User: How can a small helical binder cover a surface that mixes hydrophobic side chains and exposed glycines with charged arginines and carboxylates? The target is the serine/threonine protein kinase PrkC from Myxococcales, possibly just one domain.

Target sequence: MSADTQVLESLAFLYLTFGHSTDGQLSADEMRLLAAKLREWAPESELGDIGELLRRSVGSYKAAKDKLGEARKITASLKGTLDDDQLRRVLSDLEGIAEADGQVIDEEKAFIEQTRASLGIL

Starting binder: DDDDEDYMMEYKLLLALLEILYEEFKKKLKKADPDEREEVIEKYKKQAKKFIKMLEEIKEEAAEENN

This is the structural model for those sequences.
């Protein structure tokens, strides 16, 4: 199942916030995994189009004054848009990104659990 | 210093996507029938050109901000 452009752009913002929120920088492994996850969400899309939406998400992320607040709004929107299996996939993506460099820190765990609670899924 | 980190993030994320494009291209080319190979190559070139353009734009934006 391929996500539409708005959903994909929202996922990119969420994953950027997650990866960047711990110490202000994404690791190379996190960046590669973020890109791979976006591709898996839209396997039929042109990769150039995914690149363009990722640029927009990075731009929005850099411009956002309350990045965590914006991420919470996105989580609420995804809950209204995606089904439970897709929402479980969002959580799985976050877990994968957190594990990309071999360790999951407490801030990443807290973010994932807060997201899980907000989405209302197991 | 911090501004450079922001542009490097966007740049590195696009490089990660370009790497995926190349790996997918290699798999598609390997599976392609002989009469499909030119189409597979042309689609890859078109997408690669989009990424190169985006990467050059990011470099130009970084240079302009430093001046």

Expert: It has to match both shape and charge. The starting binder lays two helices across the site, with nonpolar residues against the hydrophobic surface and charged ones around it. All structures and outcomes here are computed, and no binder has been made or tested. Each round mutates the parent, the best binder so far.

User: Binder Glu10, in helix 1, lies against target Arg55 and forms a salt bridge with it. How would Glu10 to Leu fare?

Expert: Likely worse than the parent. Leucine touches target Arg55 and Val58 but cannot pair with a charge, which probably explains the loss.

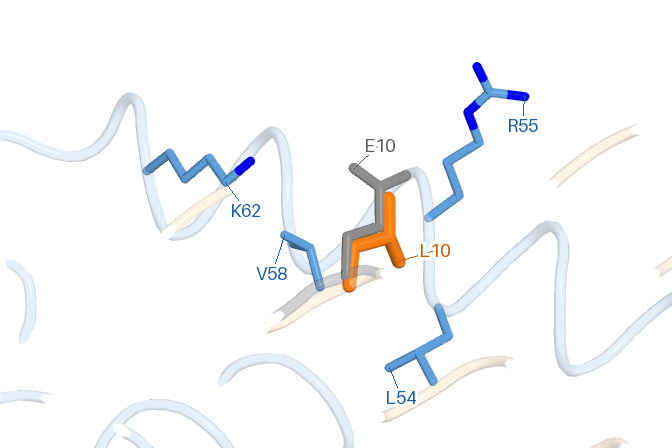
Glu10 to Leu near target Arg55 and Val58, with the old side chain gray, the new one orange and target residues blue. The close-ups each come from a single predicted structure, whose polar contacts are dashed; the text counts only contacts that most of the models share.

User: In the same helix, Leu17 contacts target Ala35, Ile50 and Leu54, and Leu21 contacts target Leu47. How would binding shift with Leu17 to Ile and Leu21 to Val?

Expert: It would likely weaken. Both keep their partners and Val21 adds target Arg39, but the binder's Ile20 loses target Leu47. Beta-branched side chains may fit less well here, though neither mutation can be blamed individually.

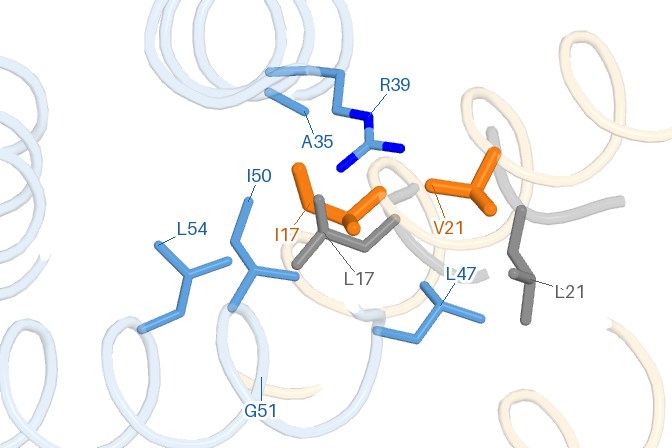
Leu17 to Ile and Leu21 to Val, with target Ala35, Leu47, Ile50 and Leu54.

User: Binder Glu24 forms a salt bridge with target Arg39. Would Glu24 to Gln, together with Leu17 to Gln, hurt?

Expert: Yes, badly, by prediction. No reliable bound arrangement emerges. Placing an amide in a hydrophobic patch and removing a charge pair could both contribute.

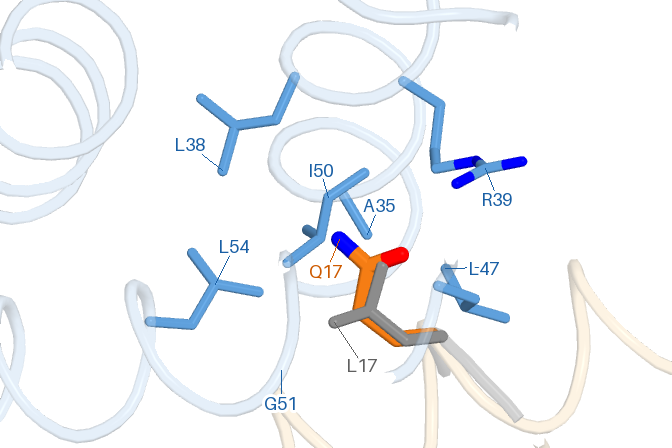
Leu17 to Gln, with target Ala35, Ile50 and Leu54.

User: Binder Ala16 rests against target Arg32. How would Ala16 to Tyr compare?

Expert: Likely on par with the parent, so it is not kept. The ring also reaches target Met31, suggesting spare room but little reward for filling it.

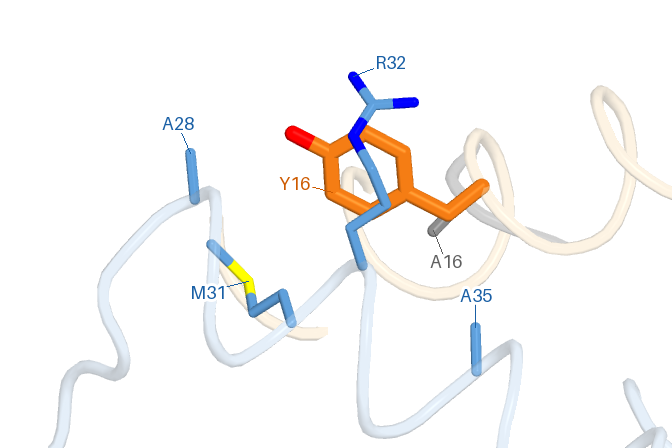
Ala16 to Tyr beside target Met31 and Arg32.

User: Binder Asp4 has no lasting target contact, while Gln47 in helix 2 hydrogen-bonds to target Glu46 and the Gly48 backbone. What would Asp4 to Leu with Gln47 to Asn do?

Expert: Binding would probably strengthen, and this becomes the parent. Asn47 keeps both bonds and adds one to the backbone of target Leu47, while binder Lys43 pairs with target Glu46. Leu4 makes no steady contact, so the shorter amide is the likelier cause, though it is not isolated.

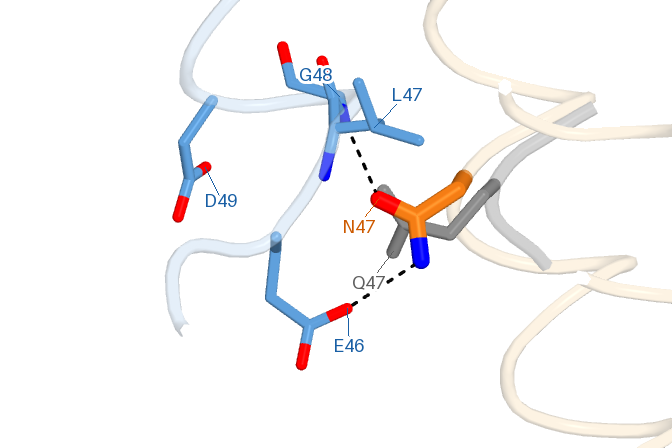
Gln47 to Asn beside target Glu46, Leu47 and Gly48.

User: In this parent, Ile58 of helix 2 leans on target Arg55. Is Ile58 to Ser harmful?

Expert: Yes, it likely hurts. Serine only grazes the arginine, whose long side chain presumably benefits from a nonpolar neighbor.

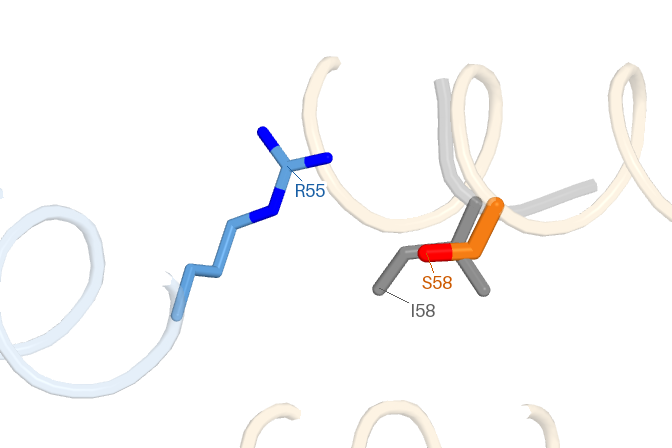
Ile58 to Ser beside target Arg55.

User: Binder Phe51 covers target Leu47, Gly48 and Gly51, near Asn47's hydrogen bonds. How would Asn47 to His plus Phe51 to Leu fare?

Expert: Likely far worse. His47 touches target Glu46 without the hydrogen bonds, Leu51 reaches only target Gly48, and the binder's Lys43 salt bridge disappears. This round alone cannot separate the two mutations.

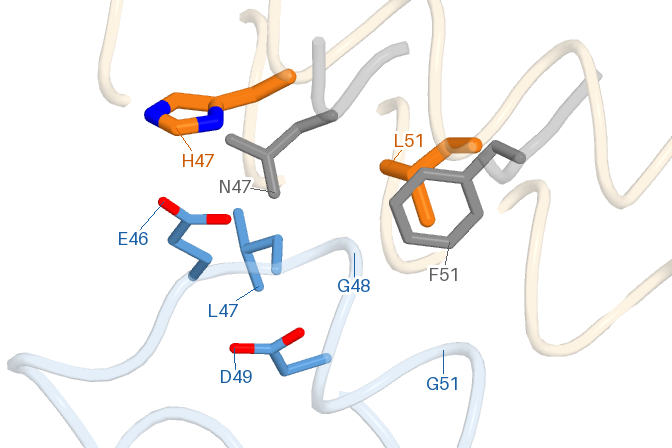
Asn47 to His and Phe51 to Leu, with target Glu46, Leu47, Gly48 and Gly51.

User: Back to binder Leu17, among target Ala35, Ile50 and Leu54. How would binding respond to Leu17 to Lys?

Expert: It would likely weaken sharply, with no dependable binding pose. Burying a charge among these side chains is probably too costly, consistent with the earlier glutamine variant.

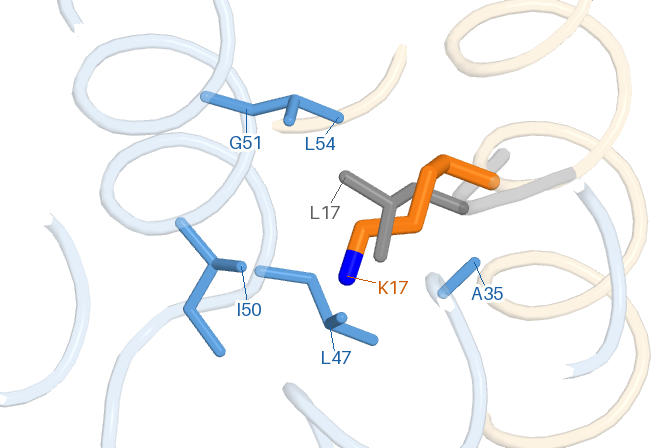
Leu17 to Lys, laid onto the parent's pose, with target Ala35, Ile50 and Leu54.

User: Binder Glu5 just brushes target Gln25, and Asn47 bonds to target residues 46 to 48. Would Glu5 to Asn with Asn47 to Gly hurt?

Expert: Yes, it likely would. Neither new residue holds a target contact, and the Lys43 salt bridge goes too. Glycine has no side chain for those bonds and may loosen the helix, though Asn5 could share the blame.

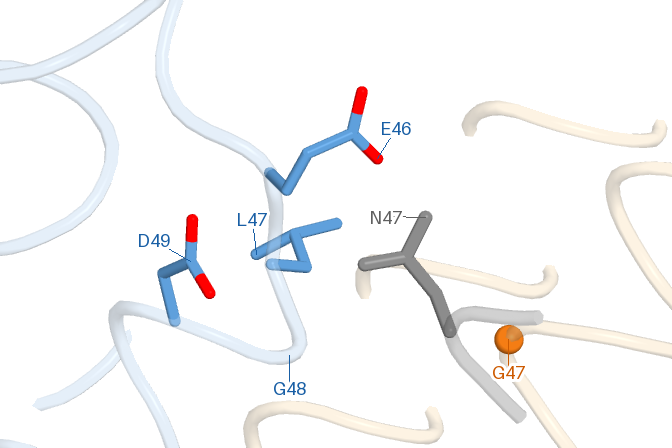
Asn47 to Gly beside target Glu46, Leu47 and Gly48.

User: Binder Leu13 sits against target Met31. How would Leu13 to Ile compare?

Expert: Likely worse. Isoleucine also touches target Leu34 and Leu54, but binder Met9 trades target Leu16 and Leu26 for Val58 and Tyr61. Branching may displace the neighboring packing, although the contacts do not settle it.

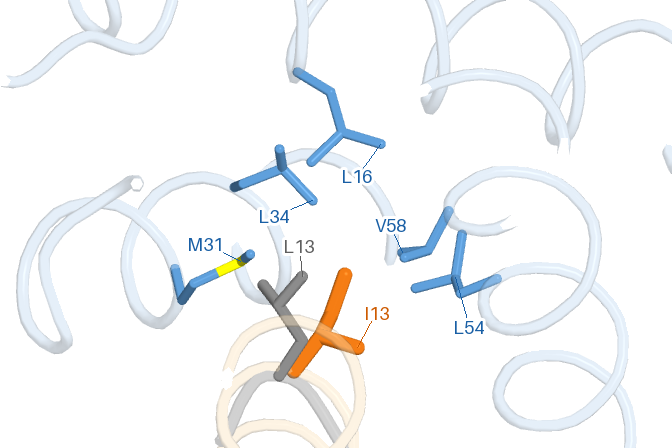
Leu13 to Ile among target Met31, Leu34 and Leu54.

User: Binder Glu10 now touches target Val58 as well as pairing with Arg55, and Asn47 still bonds to target Glu46. What about Glu10 to Thr with Asn47 to Asp?

Expert: Binding would probably weaken greatly. Thr10 touches target Arg55 without a salt bridge, while Asp47 loses the hydrogen bonds and puts negative charge beside target Glu46. Both plausibly contribute.

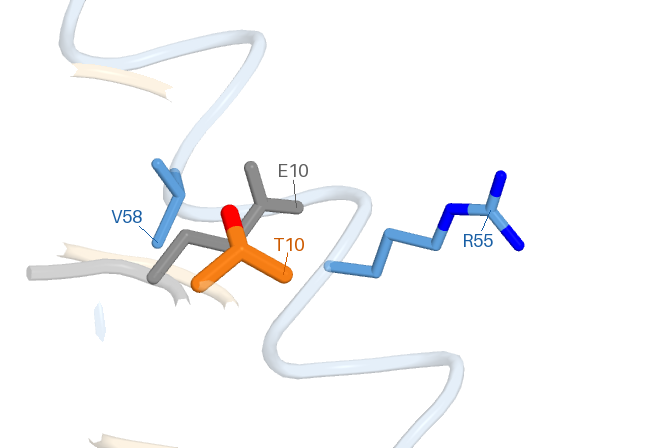
Glu10 to Thr beside target Arg55 and Val58.

User: Would Phe51 to Leu hurt on its own, given that the ring covers target Leu47, Gly48 and Gly51?

Expert: No, the interaction probably stays about the same, and the parent keeps phenylalanine. Leucine touches only target Gly48, yet seems sufficient. The earlier large drop therefore points to His47, alone or in combination with Leu51.

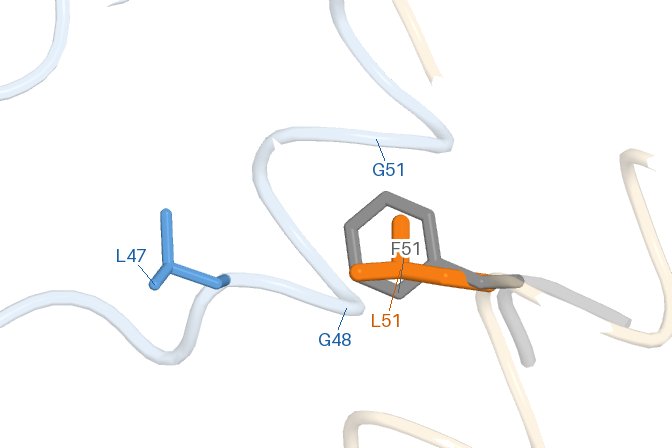
Phe51 to Leu over target Leu47, Gly48 and Gly51.

User: Binder Asn47 bonds to target Glu46 and the backbone of Leu47 and Gly48. How would Asn47 to Ser fare?

Expert: Likely worse. Serine keeps the Glu46 bond, but both backbone bonds and the binder's Lys43 salt bridge vanish. A lone hydroxyl apparently cannot replace an amide that both donates and accepts over a longer reach.

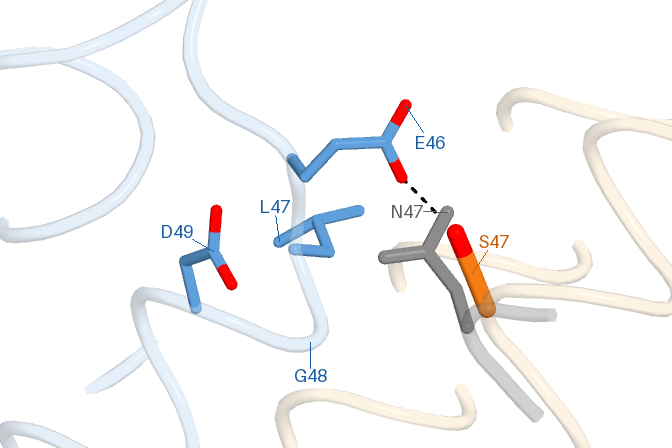
Asn47 to Ser beside target Glu46, Leu47 and Gly48.

User: Binder Leu14 lies over target Gly51 and Arg55. How would binding shift with Leu14 to Ala?

Expert: It would likely weaken severely. Alanine makes no steady contact, and binder Leu17 loses target Ile50. Glycine leaves a hollow on the target helix, which probably takes a large side chain to fill.

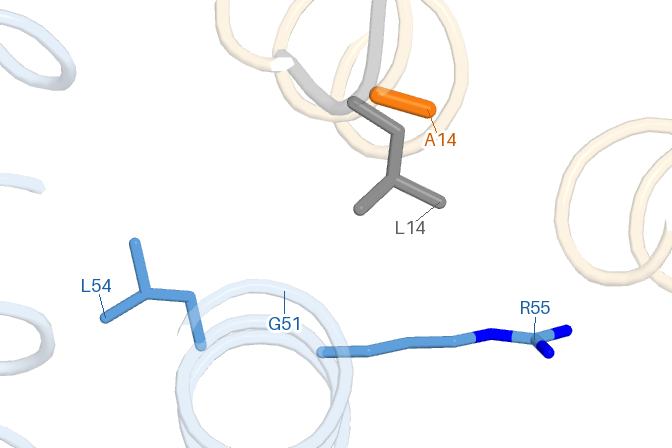
Leu14 to Ala facing target Gly51, Leu54 and Arg55.

User: Would Glu5 to Tyr hurt, where the binder's glutamate only skims target Gln25?

Expert: No, it is predicted to help, and it becomes the parent. Tyrosine nestles against target His20 and Gln25 and hydrogen-bonds to His20 and the Leu26 backbone. A ring with a polar tip seems to suit this edge, extending the interface onto the loop.

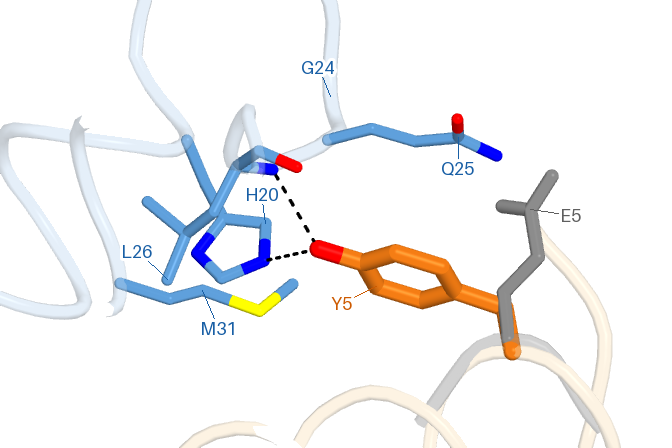
Glu5 to Tyr near target His20, Gln25 and Leu26.

User: Binder Ile20 contacts target Ala35, Ala36, Arg39 and Leu47. How would Ile20 to Met compare?

Expert: Likely far worse. Methionine touches the same residues, so its partners do not explain the drop. Its flexibility may cost a snug fit, and the binder's Asn47 also loses a backbone bond.

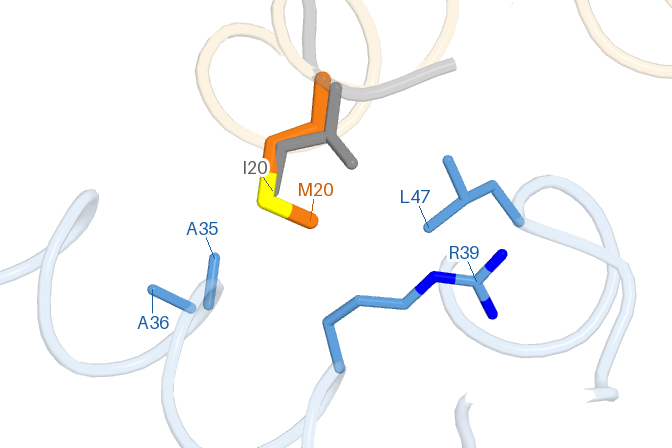
Ile20 to Met among target Ala35, Ala36, Arg39 and Leu47.

User: Which design comes out best?

Expert: The one carrying Asp4 to Leu, Glu5 to Tyr and Gln47 to Asn. It is predicted to bind far better than the start, with a confidently modelled interface.

Final binder: DDDLYDYMMEYKLLLALLEILYEEFKKKLKKADPDEREEVIEKYKKNAKKFIKMLEEIKEEAAEENN

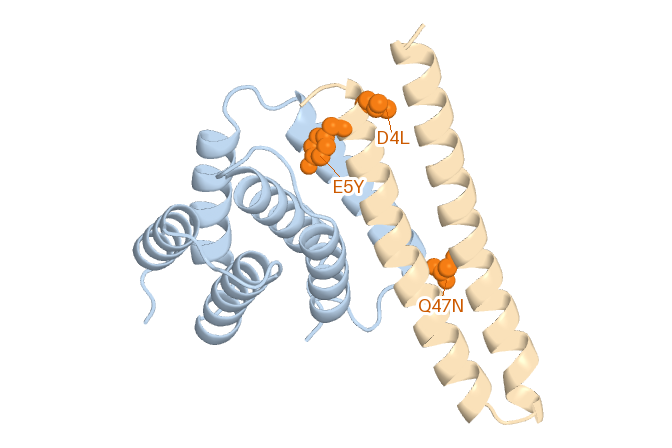
The final complex, with the target pale blue, the binder pale orange and side chains that differ from the start as orange spheres.

User: What does this target want from a binder?

Expert: The predictions favor a closely fitted hydrophobic stripe on binder helix 1: leucines at 13, 14 and 17 and isoleucine at 20, facing target Met31, Ala35, Leu47, Ile50, Gly51 and Leu54. Around target Arg55, they favor a carboxylate at binder position 10 and nonpolar bulk at 58. At the edges, they favor Tyr5 by target His20 and the nearby loop, and Asn47 bonding to target Glu46 and the adjoining backbone. Binder Glu24 pairs with target Arg39, but its contribution is never isolated.

Binder position 16 tolerates tyrosine, and 51 tolerates leucine. The predictions argue against polar or charged residues at 17, shrinking 14 or 58, removing the charge at 10, and placing a carboxylate beside target Glu46. Even conservative swaps at 13 and 20 are disfavored, so shape appears to matter as well as hydrophobicity.